User: How can a nanobody cover exposed hydrophobic side chains on β-strands while also accommodating the acidic groups around them and a neighbouring helix? That is the problem posed by this site on a Bacillus PemK/MazF family toxin, from a type II toxin-antitoxin system.

Target: MSPKPGEIYNAFFQYEDGSGGKYRPVLVMDVDSGLFIAVAIKVTTSKPKEGFTDPIHTSRLPIKDWKAAGLDKESYAQCSTFELFKYVDLKRYRGKLSSDDYEAIYNEYLKYTS

Starting nanobody: DVQLVESGGGLVQPGGSLRLSCAASGFLFWYEMTGWFRQAPGKEREFIGSIRHMRIDDFYAVSEKGRFTISRDNSKNTLYLQMNSLRPEDTAVYYCAAVEQQKLRFLSYWGQGTLVTVSS

Predicted structure:
Amino acid sequence: MSPKPGEIYNAFFQYEDGSGGKYRPVLVMDVDSGLFIAVAIKVTTSKPKEGFTDPIHTSRLPIKDWKAAGLDKESYAQCSTFELFKYVDLKRYRGKLSSDDYEAIYNEYLKYTS
Amino acid sequence: DVQLVESGGGLVQPGGSLRLSCAASGFLFWYEMTGWFRQAPGKEREFIGSIRHMRIDDFYAVSEKGRFTISRDNSKNTLYLQMNSLRPEDTAVYYCAAVEQQKLRFLSYWGQGTLVTVSS
Repeated sequence: MSPKPGEIYNAFFQYEDGSGGKYRPVLVMDVDSGLFIAVAIKVTTSKPKEGFTDPIHTSRLPIKDWKAAGLDKESYAQCSTFELFKYVDLKRYRGKLSSDDYEAIYNEYLKYTS
Repeated sequence: DVQLVESGGGLVQPGGSLRLSCAASGFLFWYEMTGWFRQAPGKEREFIGSIRHMRIDDFYAVSEKGRFTISRDNSKNTLYLQMNSLRPEDTAVYYCAAVEQQKLRFLSYWGQGTLVTVSS
């Protein structure tokens, strides 16, 4: 299995406070096929909320075509929150973002990689 | 220039513990995603775990069924790997690596590695 940028998988993602985690959709942004690892963004159903200024909240962008991307609910990419995953830890393939959703999310993601 | 220097490797008995350090210069771990890898003799390099950028010092990641803990001290610009309950199969050269923020490639910077030998 060879994950590609723009694809959504289920993976175990730690909570922000490190107290544990859960399996959730993650969005692949880049891969290293020689090491069999990927970097992926947290996908959440939590909307951006007014009054927050931290990157966790302010980086949430809607996945406008979420149903076509294989998601069950209105969902957001939390672009400031990403992890490295082994290919084997990217479980069930869900789908792929539209080109427009990927472009918007990629541009936001870049703000946190520099 | 960016440099990563691993230290803390050595010979340890099965069941023992060891703490590895990765000191960085030329960038701040606060802004970078960083992680640990290892390569056993005759094997491919394998990912152990990572710490996301912008994490506070009291956050940590666990790997190897809870035997390994990855943490970071932002004030010392240092990444740590705490290894407990060590087994002979943990014998490897351990590397830290960092993502280069301004390029599309990640894991652009690697240290030279530190050898861990688990043996009676």

Advisor: It has to bury nonpolar surface without stranding charges away from water or a partner. Every structure and every effect on binding discussed here is predicted by computation, not measured. Numbering runs sequentially along each chain, with no antibody scheme. Substitutions are always in the binder, and each step is compared with the baseline, the best design so far.

User: What does R55->M + L104->F do?

Advisor: R55 in CDR2 forms a salt bridge with target E16 and hydrogen-bonds to its backbone, while L104 in CDR3 grazes target D30 and Y106. The pair scores about level with the baseline and is not kept. M55 rests against target E16 without the polar bonds, and F104 finds no stable partner. The contacts do not explain why losing those bonds costs so little.

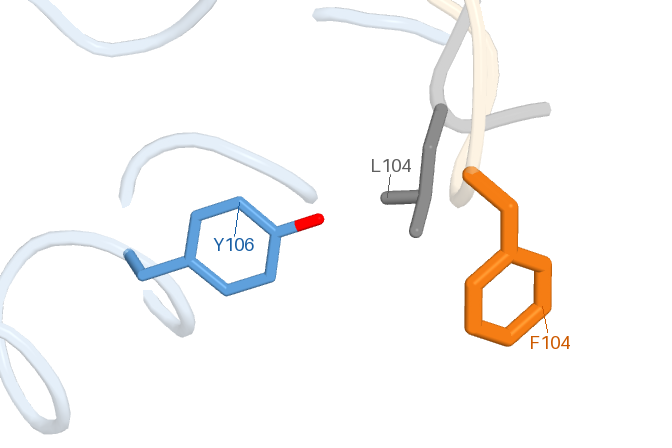
L104->F is shown near target Y106, with the old side chain gray, the new one orange and target residues blue. Dashes in these pictures mark polar contacts in a single prediction; the discussion ignores those that don't recur across predictions.

User: And M33->W + Q101->Y?

Advisor: M33 in CDR1 lies against target V39, F82, E83 and L84. Q101 in CDR3 touches target T113 and S114, with a backbone hydrogen bond to the former. This variant scores below the baseline and is dropped. It has no reliable predicted placement, so crowding by one or both rings is only a guess.

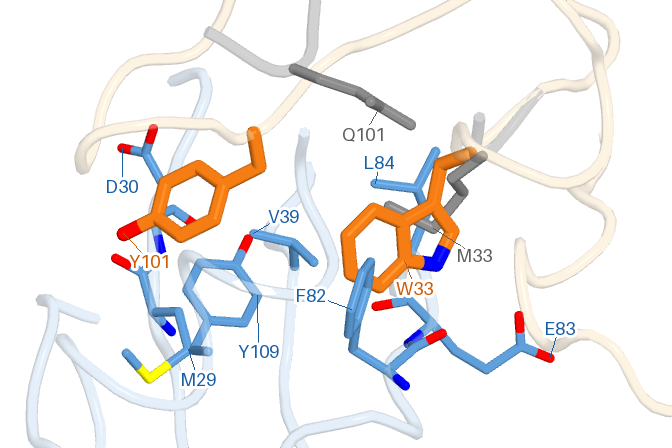
M33->W + Q101->Y is overlaid on the earlier pose, near target V39, F82, L84 and Y109.

User: What about R105->Y + F106->Y?

Advisor: Within CDR3, R105 has no lasting contact, but F106 nestles among target D30, V31, D32, I37, A38, V39 and L84. The result scores far below the baseline, which stays. No dependable pose emerges. A hydroxyl may be hard to bury at binder position 106, though either substitution could be responsible.

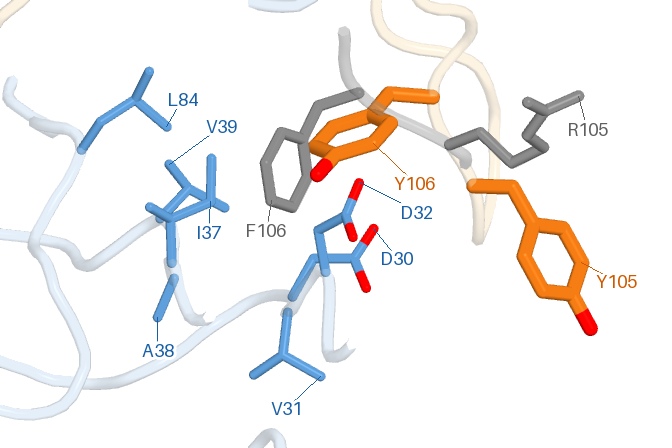
R105->Y + F106->Y is overlaid on the earlier pose, beside target D30, I37, V39 and L84.

User: How does M54->R fare?

Advisor: M54 in CDR2 makes no consistent contact. Arginine scores about the same as the baseline and is not adopted. It brushes target Y112, while binder F106 loses touch with target D30 and V31, so there seems to be little net gain.

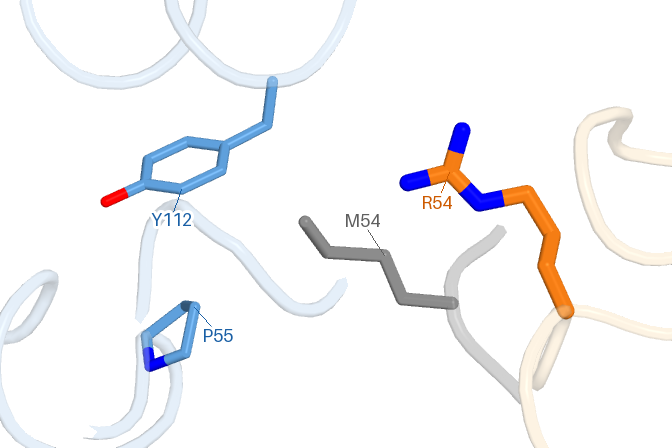
M54->R appears with target P55 and Y112.

User: What happens with S50->M + F106->V?

Advisor: S50 in CDR2 touches target L84, as does binder F106 within its hydrophobic patch. Scoring far below the baseline, the pair is discarded. Its placement is uncertain. Valine may underfill the patch, methionine may crowd it, or both.

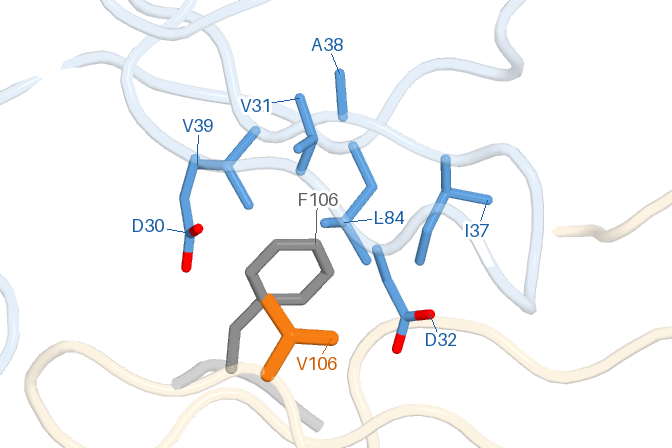
F106->V is drawn among target residues including I37, V39 and L84.

User: And S50->W + R52->H?

Advisor: S50 adjoins target L84. R52, also in CDR2, forms salt bridges with target E16 and E83 and lies along F13, T81 and F82. This step scores far below the baseline and is set aside, with no trustworthy pose. Histidine, shorter and mostly neutral, probably cannot span both acids, but its effect is inseparable from the tryptophan's bulk.

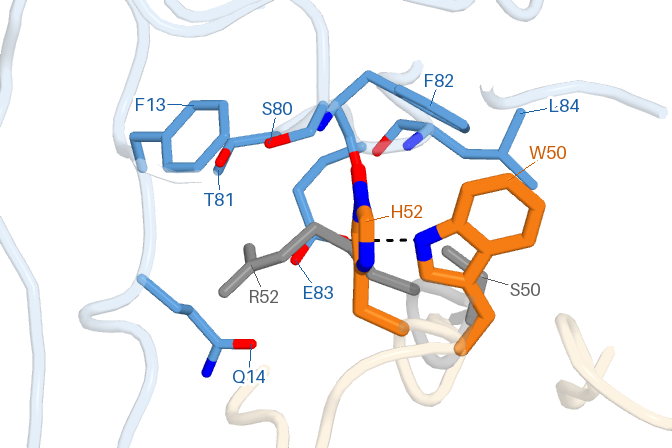
S50->W + R52->H is shown with target F13, T81, F82, E83 and L84.

User: What comes of H53->P + K103->R?

Advisor: H53 in CDR2 leans on target F82, and K103 in CDR3 has no regular partner. Together the substitutions score above the baseline and are carried forward. P53 still meets target F82, and R103 forms a salt bridge with target D30. Binder E46 gains another with target K86, while binder R52 leaves target F13. The new charge pairs or a loop stiffened by proline could account for the gain.

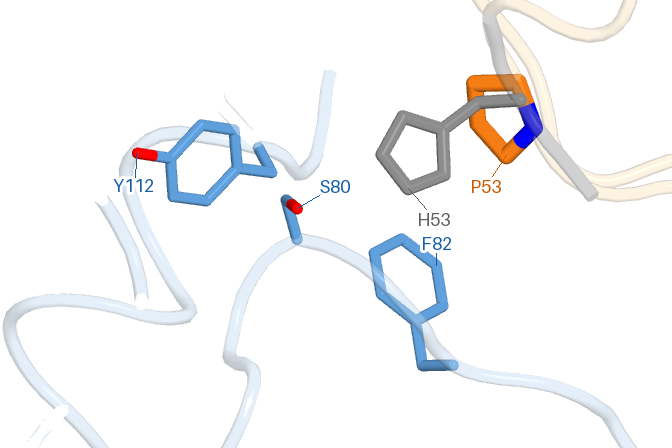
H53->P appears beside target S80, F82 and Y112.

User: What about Q101->L?

Advisor: In this baseline, Q101 rests against target T113. Leucine scores above it and is kept. L101 touches both target T113 and F82, and binder Q102 gains a hydrogen bond to target T113, although binder R55 packs less against target E16. Leucine probably suits the spot because it offers nonpolar surface to both an aromatic ring and a threonine methyl.

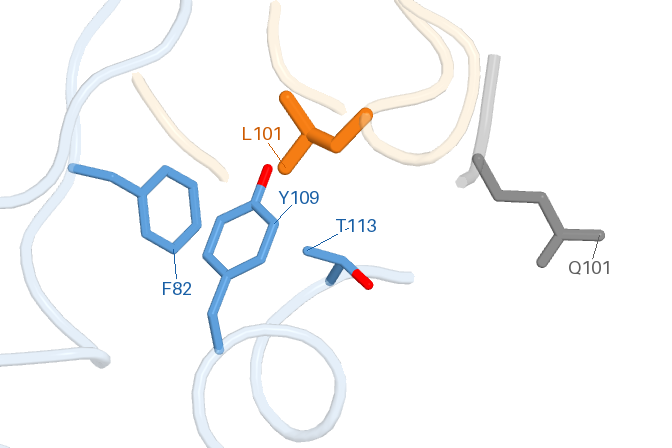
Q101->L is shown with target F82, Y109 and T113, the old binder overlaid on the new pose.

User: And M54->R on this background?

Advisor: M54 still has no steady partner. This time arginine scores above the baseline and joins it. R54 hydrogen-bonds to the backbone of target S114, at the end of the chain. The intervening substitutions, perhaps the adjacent proline, may position it differently, so a substitution's value can depend on its surroundings.

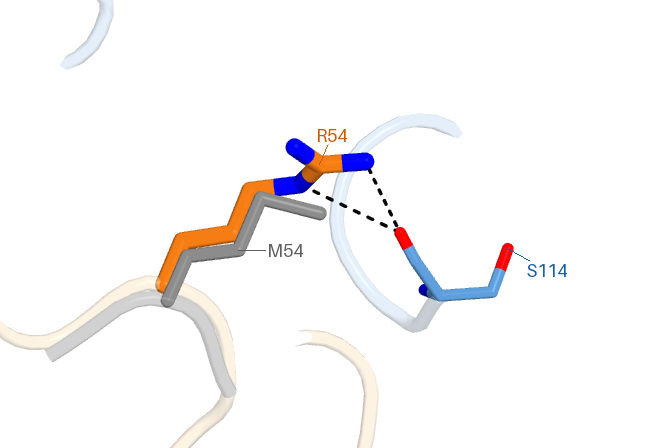
M54->R is drawn with target S114.

User: What does F106->I do?

Advisor: F106 covers target D30, V31, D32, I37, V39 and L84. Isoleucine scores below the baseline, so phenylalanine stays. I106 meets target L35 instead, and binder W110 loses that contact. Gains elsewhere, including a salt bridge from binder R55 to target E83, do not compensate. A smaller, branched side chain apparently cannot replace the broad ring.

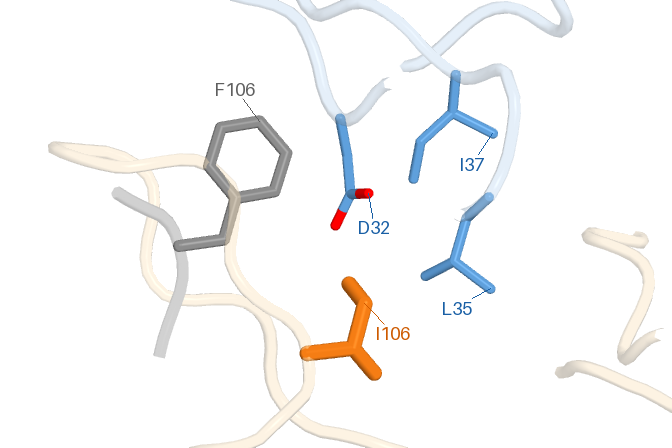
F106->I is shown with target D32, L35 and I37, the old binder overlaid on the new pose.

User: And Y31->R + F106->I?

Advisor: Y31 in CDR1 skims target T113 and S114, and F106 occupies its usual patch. The combination scores far below the baseline and is rejected. R31 has no lasting contact, and I106 reaches target D30, V31 and D32 but misses I37, V39 and L84. Binder E46 loses its salt bridge, R55 loses its hydrogen bond, and R54 switches to the backbone of target E16. These scattered changes suggest that the whole interface shifts.

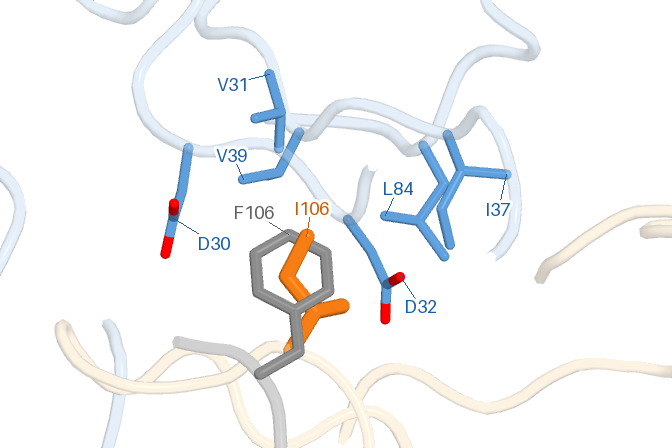
F106->I appears with target D30, V31, D32, I37, V39 and L84.

User: How about D57->S + V99->I + Q102->S + R105->G?

Advisor: Q102 lightly touches target D30, while D57 in CDR2 and V99 and R105 in CDR3 have no stable contacts. The set scores above the baseline and replaces it. S57 remains free, I99 brushes target I37 and L84, G105 grazes target D30, and the S102 backbone hydrogen-bonds to target Y106. Binder R103 now hydrogen-bonds to target N107 and lies on L110, and the binder's L101 backbone bonds to target T113. CDR3 seems to settle against the helix, though no single substitution can be credited.

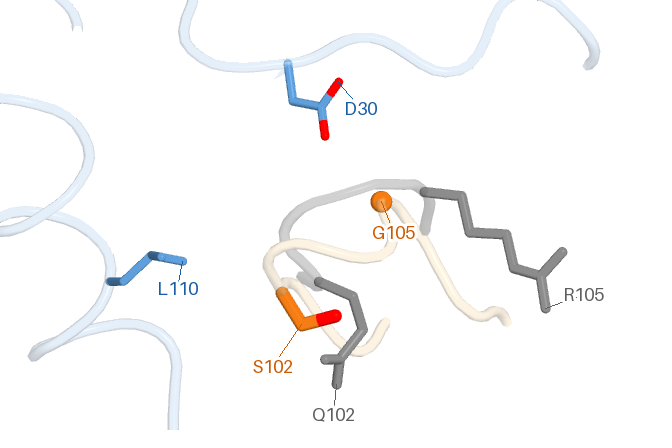
Q102->S + R105->G is drawn near target D30 and L110.

User: What follows from S50->I + R54->T?

Advisor: S50 just reaches target E83 and L84, and R54 bonds to the backbone of target S114. This variant scores far below the baseline and goes no further. Its pose is unresolved. Isoleucine may be too bulky, and threonine may be too short to keep the hydrogen bond.

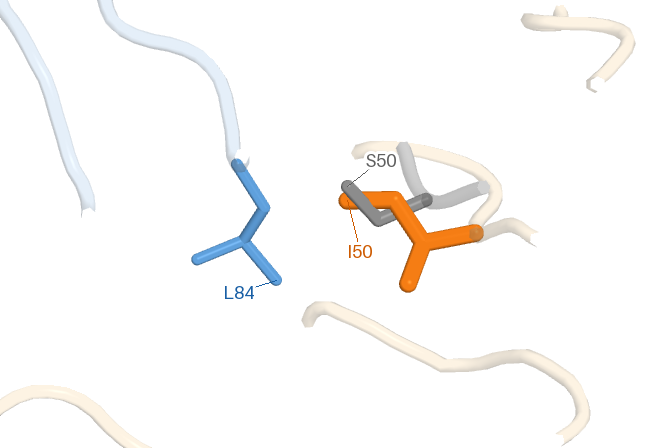
S50->I is shown beside target L84.

User: And Y31->W?

Advisor: Y31 now sits against target S114. Tryptophan scores on a par with the baseline, so tyrosine remains. W31 only skims target T113 and S114, while binder R54 gains a hydrogen bond to the backbone of target Y112. The larger ring probably finds little to bury at this edge.

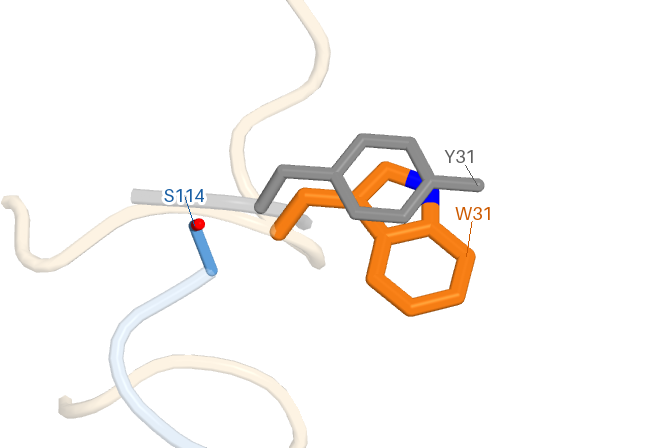
Y31->W appears next to target S114.

User: What about R54->K?

Advisor: R54 donates a hydrogen bond to the backbone of target S114. The variant scores roughly even with the baseline, which is unchanged. K54 makes the same bond, suggesting that either long, positive donor serves.

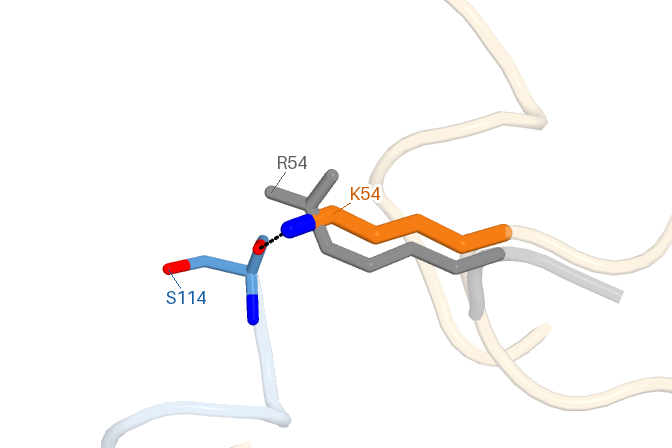
R54->K is drawn with target S114.

User: How does S108->K do?

Advisor: S108 in CDR3 has only a glancing contact with target L35. Lysine scores about level with the baseline and is not retained. It lies against target L35 and forms a salt bridge with D32. The cost of desolvating and ordering a flexible lysine may cancel that benefit.

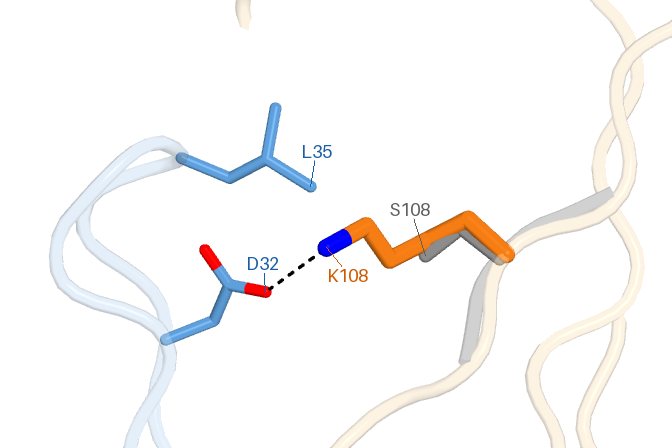
S108->K is shown with target D32 and L35.

User: And S50->W alone?

Advisor: S50 sits at the fringe of target E83 and L84. Tryptophan scores far below the baseline, and serine stays. W50 presses on target F82, E83 and L84 and hydrogen-bonds to E83. Binder I56 gains contact with target E16, but binder M33 loses target E83. Despite its added contacts, the ring probably disturbs a close fit, consistent with the other bulky replacements here.

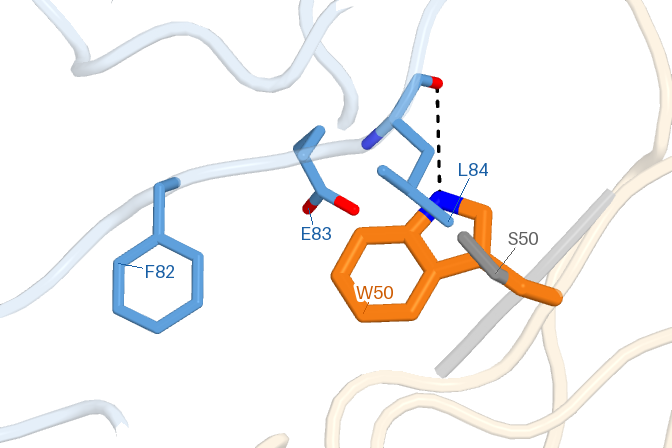
S50->W appears against target F82, E83 and L84.

User: Which design is best overall?

Advisor: It is the baseline carrying H53->P + M54->R + D57->S + V99->I + Q101->L + Q102->S + K103->R + R105->G. It scores far above the starting nanobody, and its interface is predicted with confidence.

Final sequence: DVQLVESGGGLVQPGGSLRLSCAASGFLFWYEMTGWFRQAPGKEREFIGSIRPRRISDFYAVSEKGRFTISRDNSKNTLYLQMNSLRPEDTAVYYCAAIELSRLGFLSYWGQGTLVTVSS

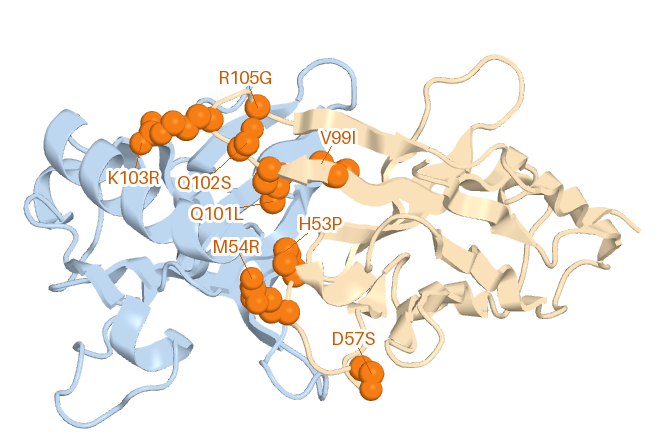
The whole final complex shows the target in pale blue and the binder in pale orange, with side chains that differ from the start as orange spheres.

User: What does this target want from a binder?

Advisor: The predictions favor a hydrophobic centre. Binder F106 spreads its ring over target I37, V39 and L84, framework residues F37, F47 and W110 share the surface around target L35 and I37, and binder M33, P53 and L101 surround target F82.

Around that centre, they favor well-placed polar groups. Binder R52 pairs with target E16 and E83, binder E46 pairs with target K86, and arginine or lysine at binder position 54 reaches the backbone of target S114. Along the helix, the binder's S102 backbone and R103 hydrogen-bond to target Y106 and N107, respectively.

They disfavor enlarging binder S50 or replacing F106, most directly shown by tryptophan at the first and isoleucine at the second. Large aromatics introduced together at binder positions 33 and 101 also fare poorly. A bigger ring at position 31 or an extra salt bridge from position 108 brings no clear predicted gain in binding.